An aspartate in a loop, just ahead of a helix, is the most distinctive residue of this site on the target, a DUF4189 domain-containing protein from unclassified Cyanobacteriota. The binder is an antibody Fv with a heavy and a light chain.

Target sequence: MKFAMQTTKLWLASLGLMATATAVRAEPPGVFYSWRATNTDVPQCITQAEEALMAQNLTAIQADATSVAGRSEDITAVFICLDNAVSTPASTTVMIIVAGTDDEQTVAMREALKTSF

Starting design: VH: QVQLQQSGAELVKPGASVKLSCTPSGFSINRVGIQWVKQRPEQGLEWIGRIFARFNDIKYDPKFQGKATITADTSSNTAYLQLSSLTSEDTAVYYCASNAPGGKNPYIFDYWGQGTTVTVSS VL: DIEMTQSPSSLGVSVGEKVTMSCKSSQNLFDDDNGDNLLAWYQQKPGQSPKLLIYWASTRASGVPDRFTGTGSGTDFTLTISSVKAEDLAVYYCQQYFYLPVTFGAGTKLELK

Modelled complex:
Amino acid sequence: MKFAMQTTKLWLASLGLMATATAVRAEPPGVFYSWRATNTDVPQCITQAEEALMAQNLTAIQADATSVAGRSEDITAVFICLDNAVSTPASTTVMIIVAGTDDEQTVAMREALKTSF
Amino acid sequence: QVQLQQSGAELVKPGASVKLSCTPSGFSINRVGIQWVKQRPEQGLEWIGRIFARFNDIKYDPKFQGKATITADTSSNTAYLQLSSLTSEDTAVYYCASNAPGGKNPYIFDYWGQGTTVTVSS
Amino acid sequence: DIEMTQSPSSLGVSVGEKVTMSCKSSQNLFDDDNGDNLLAWYQQKPGQSPKLLIYWASTRASGVPDRFTGTGSGTDFTLTISSVKAEDLAVYYCQQYFYLPVTFGAGTKLELK
């Protein structure tokens, strides 16, 4: 778990040219997600998800029958593939969940994974 | 060039079993769904079933349950179709097919094997 | 199962003619979630394996000549060959992949005169 905390003293010690330094506290990571339906089976969805994680240079990739996770230093990303057998037999809902320490970077990764998938 | 290599023709007796093979060339079986399709003389195409070998996830057309057994061996990059209790109705060409790796939908058959003819002498 | 009905069962044509053939499904093949019709067309020449021509009803597969055009939506689909060549002698099959089991039409046989 990475949280950035800064103290007012750290900012003041760094030259005092800007706004007063604030105390940096450990914050929970930002979590951003999206989902969409796809016209594929769960196994194919997992394969595509794994390939998308690799295309975005995420490592430590772990997959099971319904999910794939990957990491960088500052980001954890997870694909979840849900079978929509009620509507169409070859329909899968893919959910992309990205957690990270910097909101802009985390949202950018979510968008990159949506495109790579 | 990428293709699916199938085993050779089979001449078999009624009541016997046969095991056909399908080996992708140039890509891993784990990246695609391997489909099996039956074609009887002067007749159309019938989907038998498919396997996602990576997860051993198998589905059949109900008409072929009990007749067909689909398996795969990822270490040899090969999928298999076993047909049991053969009758004259099983005389056909059997194709394997797959989607392209990185492809769109596993039921869009980008690649087809050359087919294996099974002849059941009744 | 989704029944696929192709017509006509066979066609005799001359080189250079325009050909159309029909494929009708017993159920709607339009995937509302992705905006695609889940229908494909295959060509099978004598003594050969089937070859993918069209997927999503209208998208040509790589390397397929532009004289082959798929149209239609929902339950009614058409394959058109704008100017038939001698090498187009084949049986043409439609396939739905909306529901399992995947099902094919009985085929339309194209014969050259």
């Amino acid at each position: 778990m990475k949280f950035a905390m800064q103290t007012t003293k750290l900012w003041l010690a760094s030259l005092g040219l800007m706004a007063t330094a604030t105390a940096v506290r450990a914050e929970p990571p930002g979590v951003f997600y999206s989902w969409r339906a796809t016209n594929t089976d769960v196994p194919q969805c997992i394969t595509q998800a794994e390939e998308a994680l690799m295309a975005q240079n995420l490592t430590a990739i772990q997959a099971d029958a319904t999910s794939v996770a990957g990491r960088s230093e500052d980001i954890t990303a997870v694909f979840i593939c849900l079978d929509n057998a009620v509507s169409t037999p070859a329909s899968t809902t893919v959910m992309i969940i990205v957690a990270g320490t910097d909101d802009e970077q985390t949202v950018a990764m979510r968008e990159a994974l949506k495109t790579s998938f | 060039q990428v293709q699916l290599q199938q085993s050779g023709a089979e001449l078999v007796k009624p009541g016997a079993s046969v095991k056909l093979s399908c080996t992708p060339s140039g890509f891993s079986i784990n990246r695609v769904g391997i489909q099996w399709v039956k074609q009887r003389p002067e007749q159309g195409l019938e989907w038998i079933g498919r396997i996602f070998a990576r997860f051993n996830d198998i589905k059949y057309d109900p008409k072929f349950q009990g007749k067909a057994t689909i398996t795969a061996d990822t270490s040899s990059n090969t999928a298999y179709l076993q047909l049991s209790s053969l009758t004259s109705e099983d005389t056909a060409v059997y194709y394997c097919a797959s989607n392209a790796p990185g492809g769109k939908n596993p039921y869009i058959f980008d690649y087809w094997g050359q087919g294996t003819t099974v002849t059941v002498s009744s | 199962d989704i029944e696929m009905t192709q017509s006509p069962s066979s066609l005799g044509v001359s080189v250079g003619e325009k050909v159309t053939m029909s494929c009708k499904s017993s159920q709607n093949l339009f995937d509302d979630d992705n905006g695609d019709n889940l229908l494909a067309w295959y060509q099978q020449k004598p003594g050969q394996s089937p070859k993918l021509l069209i997927y999503w009803a209208s998208t040509r597969a790589s390397g397929v000549p532009d004289r082959f055009t798929g149209t239609g939506s929902g339950t009614d689909f058409t394959l058109t060959i704008s100017s038939v060549k001698a090498e187009d002698l084949a049986v043409y099959y439609c396939q739905q992949y909306f529901y399992l089991p995947v099902t094919f039409g009985a085929g339309t046989k194209l014969e050259l005169k």

Numbering runs sequentially along each chain, and binder residues are marked heavy or light. Every structure here, and every verdict on how a change affects binding, comes from computation rather than experiment.

The aspartate is target Asp41, which at the start forms a salt bridge with heavy Arg50 and a hydrogen bond with heavy Tyr107. On the target's helix, heavy Phe52 and Phe55 cover Pro43, while heavy Arg54 and Arg31 pair with target Glu50 and Glu51, respectively. The light chain rests against target Ala37, Asn39, Thr88 and Pro89.

## Trial 1: Heavy Gly102

With aspartate in place of heavy Gly102, predicted affinity falls sharply. The glycine only grazes target Glu51, and the variant cannot be placed reliably on the target. A carboxylate here may be repelled by that glutamate, or the loop may need glycine's flexibility. The starting design is retained.

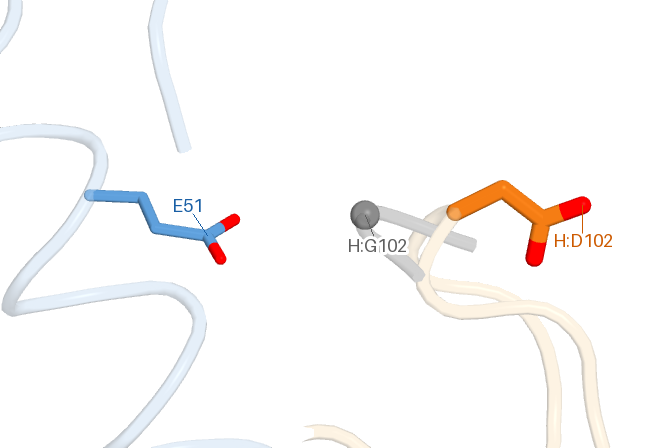
Aspartate in place of heavy Gly102 near target Glu51, with the old residue gray, the new one orange and the target blue. Only one of the repeated predictions is pictured each time, with dashes for its possible hydrogen bonds; the text goes by what most predictions agree on, which may be fewer bonds.

## Trial 2: Heavy Pro106

Glutamate in place of heavy Pro106 is predicted to strengthen binding. Proline lies against target Thr40 and Gln44. Glutamate keeps those contacts, reaches target Asp41 and hydrogen-bonds to its backbone. Elsewhere, heavy Lys104 gains a hydrogen bond to the backbone of target Ser116, and heavy Phe52 loses touch with Asp41.

The new carboxylate sits close to the negative charge of Asp41, but the added bonds to the target's backbone probably outweigh that repulsion. This becomes the best design so far.

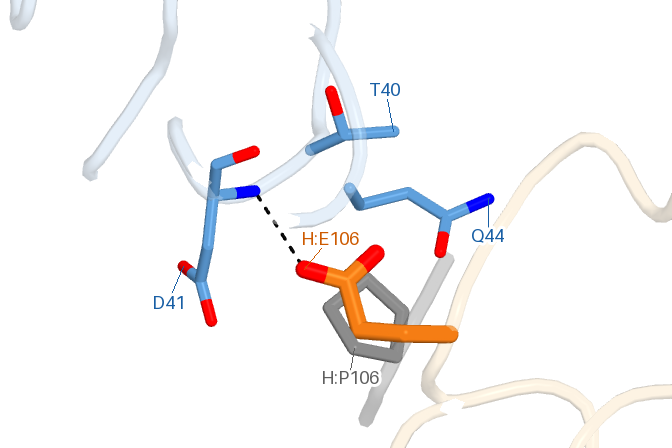
Glutamate in place of heavy Pro106, with target Thr40, Asp41 and Gln44.

## Trial 3: Heavy Arg50

Tyrosine in place of heavy Arg50 makes predicted binding much weaker. Arginine forms a salt bridge with target Asp41, and with tyrosine no dependable complex emerges. A tyrosine hydroxyl can donate a hydrogen bond but brings no positive charge, so the lost charge pairing is the likely cause. Arginine stays.

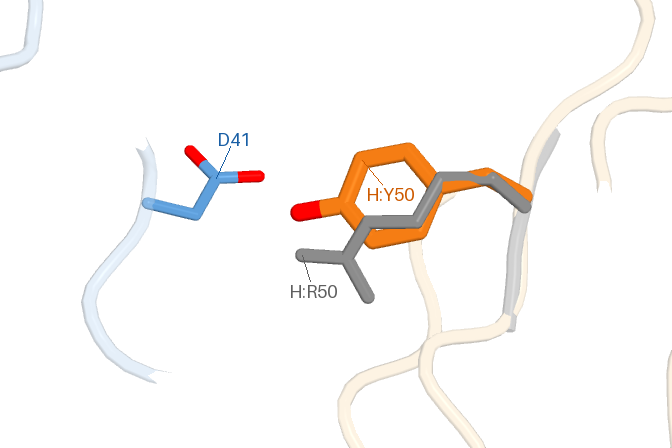
Tyrosine in place of heavy Arg50, laid onto the earlier design's pose, with target Asp41.

## Trial 4: Heavy Arg54, Lys59 and Gly103

This trial puts lysine in place of heavy Arg54, isoleucine in place of heavy Lys59 and valine in place of heavy Gly103, and predicted affinity is far lower. In the best design so far, Arg54 pairs with target Glu50, Lys59 pairs with target Asp41, and the backbone of Gly103 hydrogen-bonds to target Gln44.

The variant's contacts are too uncertain to read. Lysine keeps the charge but lacks arginine's reach, isoleucine removes a charge, and branched valine restricts the backbone. Any of these could be responsible, and none is kept.

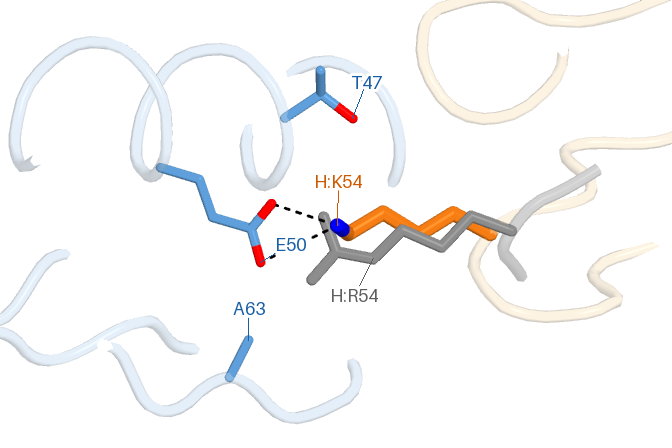
Lysine in place of heavy Arg54, with target Thr47, Glu50 and Ala63.

## Trial 5: Heavy Glu106, light Phe30 and Leu38

Proline in place of heavy Glu106, leucine in place of light Phe30 and phenylalanine in place of light Leu38 are together predicted to be severely damaging. No trustworthy binding arrangement is found.

Proline gives up the side chain that bonds to the backbone of target Asp41. Light Leu38 sits against target Asn39, where a rigid ring may be too bulky, while light Phe30 has no lasting contact. Because the starting design accommodates the proline, the light chain changes may well contribute. All three are dropped.

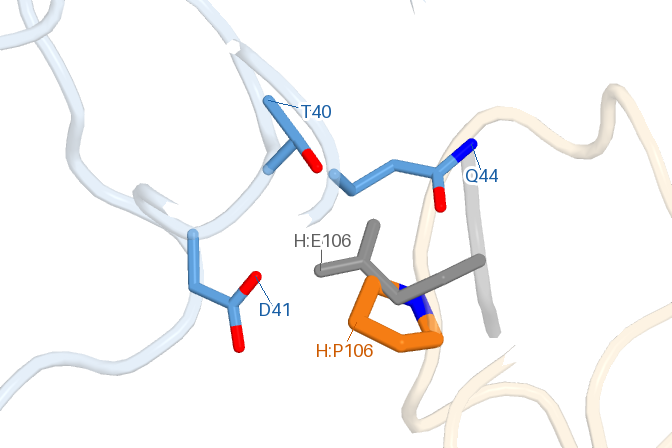
Proline in place of heavy Glu106, with target Thr40, Asp41 and Gln44.

## Trial 6: Light Phe98

Leucine in place of light Phe98 is predicted to be tolerated. Either side chain rests on target Pro89, which suggests that this contact does not require an aromatic ring. Light Asp31 comes to lie against target Asn39, while heavy Asn105 loses a hydrogen bond to that residue. With no clear gain, phenylalanine remains.

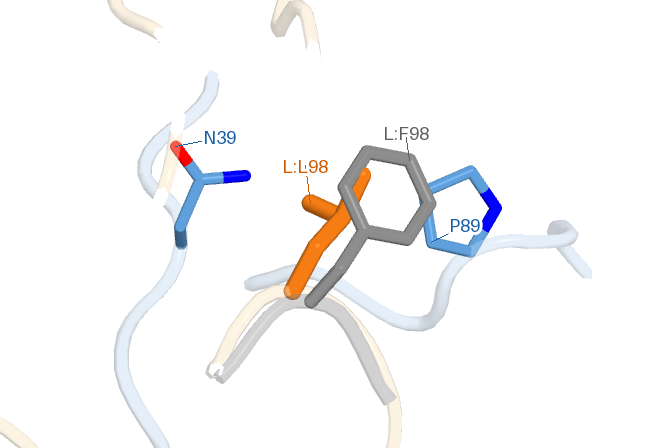
Leucine in place of light Phe98, with target Asn39 and Pro89.

## Trial 7: Heavy Gly103

With alanine in place of heavy Gly103, predicted affinity is essentially unchanged. The hydrogen bond to target Gln44 comes from the binder's backbone and survives the added methyl group. Glycine therefore seems dispensable here, though this does not tell us whether the larger valine of trial 4 fits. The alanine is not carried forward.

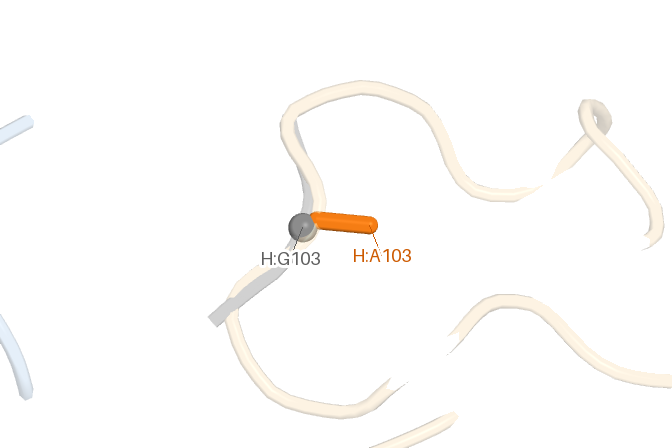
Alanine in place of heavy Gly103, with no target residue near enough to be drawn.

## Trial 8: Heavy Tyr107

Predicted affinity rises with lysine in place of heavy Tyr107. Tyrosine lies against target Asp41 and hydrogen-bonds to it. One might expect lysine to pair with that aspartate, but it instead bonds to the backbone and side chain of target Asn39. Heavy Asn105 also settles against target Thr40, and light Asp31 loses a hydrogen bond to Asn39.

A flexible donor plausibly suits the carbonyl oxygens of this loop, and its positive charge may help near so many acidic groups. This is now the best design so far.

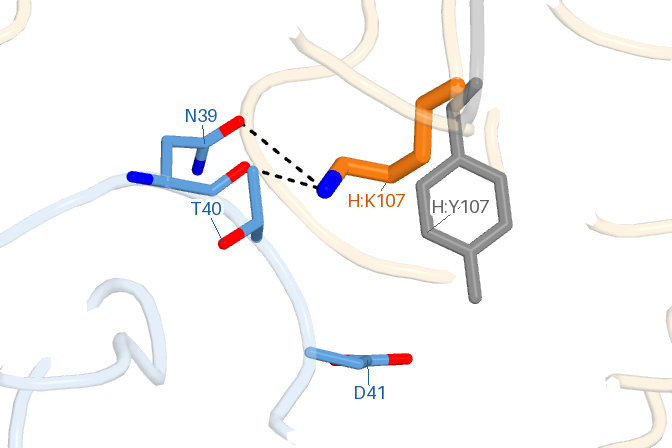
Lysine in place of heavy Tyr107, with target Asn39, Thr40 and Asp41.

## Trial 9: Light Phe30

Leucine in place of light Phe30, this time alone, leaves predicted binding about as strong as before. Neither residue touches the target consistently. This suggests that the loss in trial 5 owes more to the other changes, or to their combination. Phenylalanine is kept.

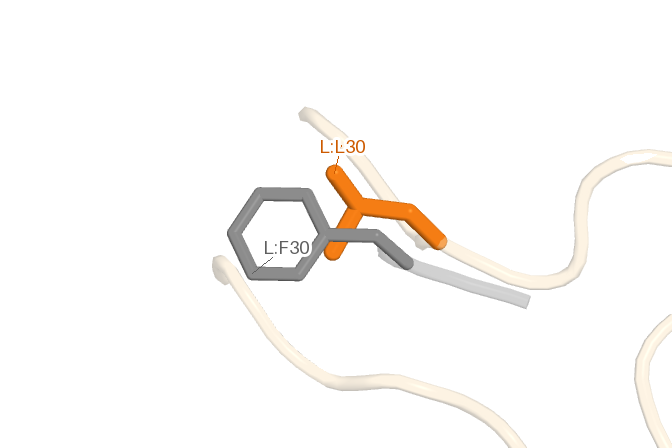
Leucine in place of light Phe30, with no target residue within drawing range.

## Trial 10: Heavy Gly33, light Asp33 and Tyr99

Alanine in place of heavy Gly33, threonine in place of light Asp33 and valine in place of light Tyr99 together give higher predicted affinity. Heavy position 33 has no persistent contact before or after. Light Thr33 rests on target Ala37, as the aspartate does. Light Val99 gives up the tyrosine's contact with target Pro89, and heavy Lys107 loses its bond to the side chain of target Asn39.

These contacts do not explain the gain. Removing a negative charge near an acidic site could help, as could steadying a loop with alanine, but no change is tested alone. All three enter the best design so far.

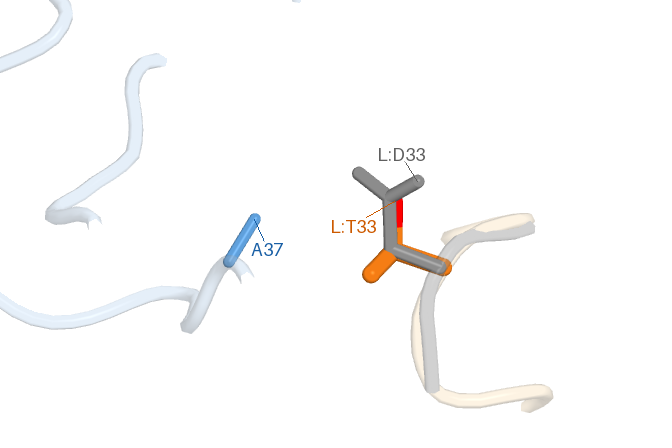
Threonine in place of light Asp33, with target Ala37.

## Trial 11: Heavy Lys107, light Thr33 and Leu38

With tyrosine in place of heavy Lys107, aspartate in place of light Thr33 and alanine in place of light Leu38, predicted affinity falls steeply. Beforehand, Lys107 bonds to the backbone of target Asn39, Leu38 lies against that same residue, and Thr33 meets target Ala37. Afterwards, the antibody's position on the target is uncertain.

Two changes restore starting residues, which casts suspicion on the alanine, perhaps too short to reach Asn39. Its effect cannot be separated from those reversions, however. The set is discarded.

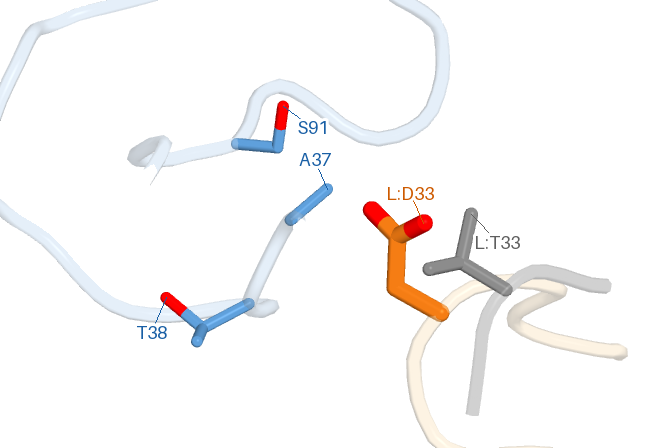
Aspartate in place of light Thr33, laid onto the earlier design's pose, with target Ala37, Thr38 and Ser91.

## Trial 12: Light Phe30 again

Leucine in place of light Phe30, now in the design from trial 10, is again predicted to be tolerated. The position still makes no regular contact with the target. Light Thr33 slips off target Ala37 at no evident cost, hinting that this contact is a minor one. The change is not adopted.

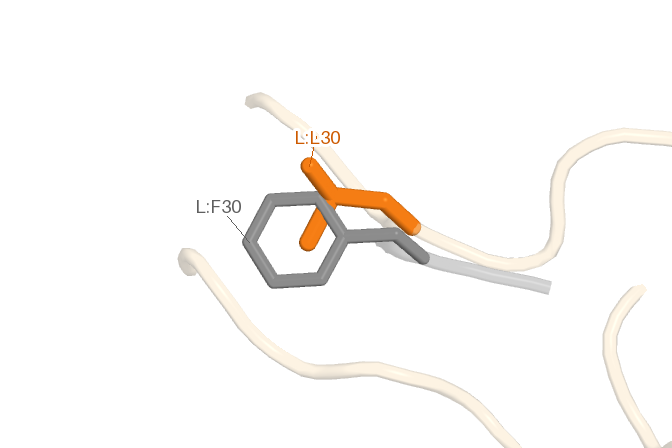
Leucine in place of light Phe30, with no target residue close enough to appear.

## Trial 13: Heavy Arg54 and Glu106, light Asp31

Tyrosine in place of heavy Arg54, tyrosine in place of heavy Glu106 and tryptophan in place of light Asp31 are predicted to weaken binding greatly. Arg54 supplies the salt bridge to target Glu50, and Glu106 the bond to the backbone of target Asp41. Light Asp31 merely brushes target Asn39 and Pro89.

The variant yields no convincing complex. Lost polar contacts, crowding by the large rings, or both could account for this, and the best design so far stands.

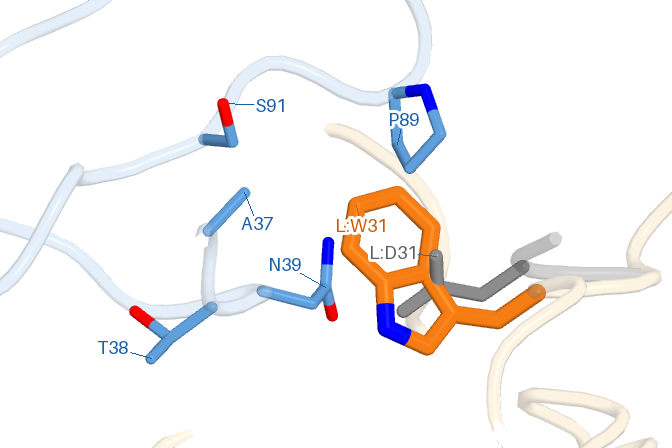
Tryptophan in place of light Asp31, laid onto the earlier design's pose, with target Ala37, Thr38, Asn39, Pro89 and Ser91.

## Trial 14: Light Phe98 again

Predicted affinity holds steady with methionine in place of light Phe98. Phenylalanine here covers target Thr88 and Pro89. Methionine keeps Pro89 but not Thr88, and its backbone hydrogen-bonds to target Asn39. As with leucine, another sizeable nonpolar side chain appears to serve equally well. Phenylalanine stays.

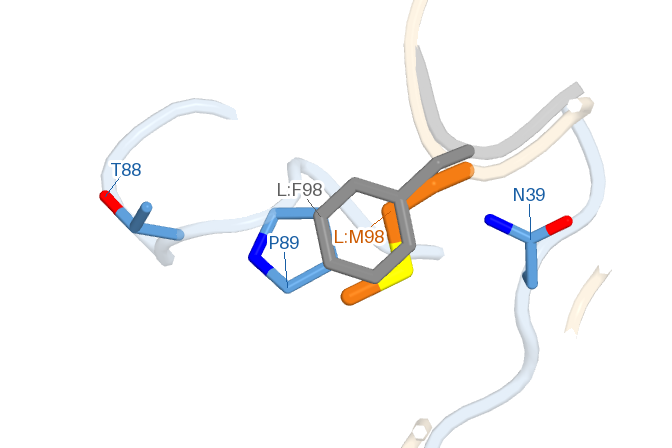
Methionine in place of light Phe98, with target Asn39, Thr88 and Pro89.

## Trial 15: Light Asn34

Threonine in place of light Asn34 makes little difference to predicted binding. Asparagine hydrogen-bonds to the backbone of target Ala37, whereas threonine nestles against target Ala37 and Thr38. Light Thr33 also loses its contact with Ala37. The new packing may roughly repay what is lost, and asparagine is retained.

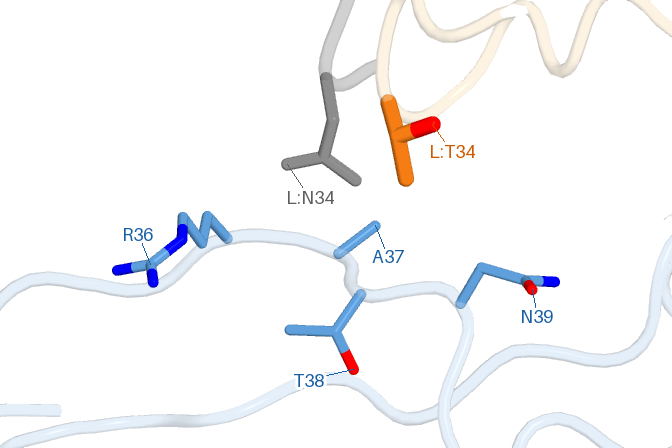
Threonine in place of light Asn34, with target Arg36, Ala37, Thr38 and Asn39.

## What the target wants

The best design overall comes from trial 10, and its predicted affinity is far higher than the starting design's. It carries heavy Ala33, Glu106 and Lys107, with light Thr33 and Val99.

Final design: VH: QVQLQQSGAELVKPGASVKLSCTPSGFSINRVAIQWVKQRPEQGLEWIGRIFARFNDIKYDPKFQGKATITADTSSNTAYLQLSSLTSEDTAVYYCASNAPGGKNEKIFDYWGQGTTVTVSS VL: DIEMTQSPSSLGVSVGEKVTMSCKSSQNLFDDTNGDNLLAWYQQKPGQSPKLLIYWASTRASGVPDRFTGTGSGTDFTLTISSVKAEDLAVYYCQQYFVLPVTFGAGTKLELK

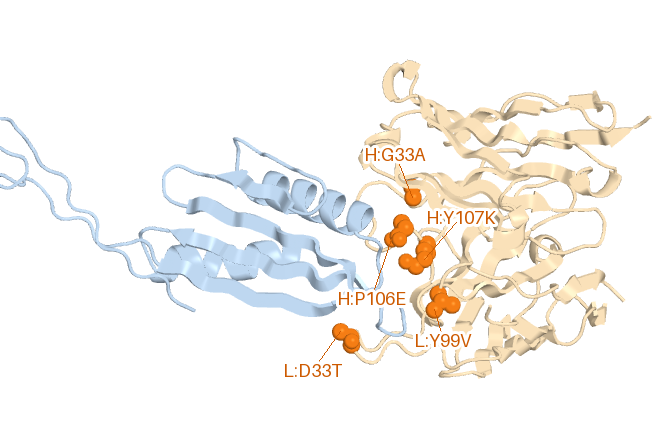
The whole final complex, with the target pale blue, the binder pale orange and the side chains that differ from the start as orange spheres.

The predictions favor positive side chains facing the target's acids: heavy Arg50 and Lys59 at Asp41, heavy Arg54 at Glu50, and heavy Arg31 at Glu51. Of these, only Arg50 is tested alone. The rings of heavy Phe52 and Phe55 cover target Pro43, though neither is ever varied.

They also favor long polar side chains that bond to the backbone of the target's loop, with glutamate at heavy 106 reaching Asp41 and lysine at heavy 107 reaching Asn39. Parts of the light chain look more permissive: phenylalanine, leucine or methionine at light 98 can meet target Pro89, and light 30 and 34 each accept the substitute tried.

The predictions argue against trading heavy Arg50 for tyrosine or putting aspartate at heavy 102, beside target Glu51. Less certainly, since the evidence comes from combined changes, they favor keeping arginine at heavy 54, lysine at heavy 59 and leucine at light 38, and avoiding new bulky rings around the target's Asn39 to Asp41 loop.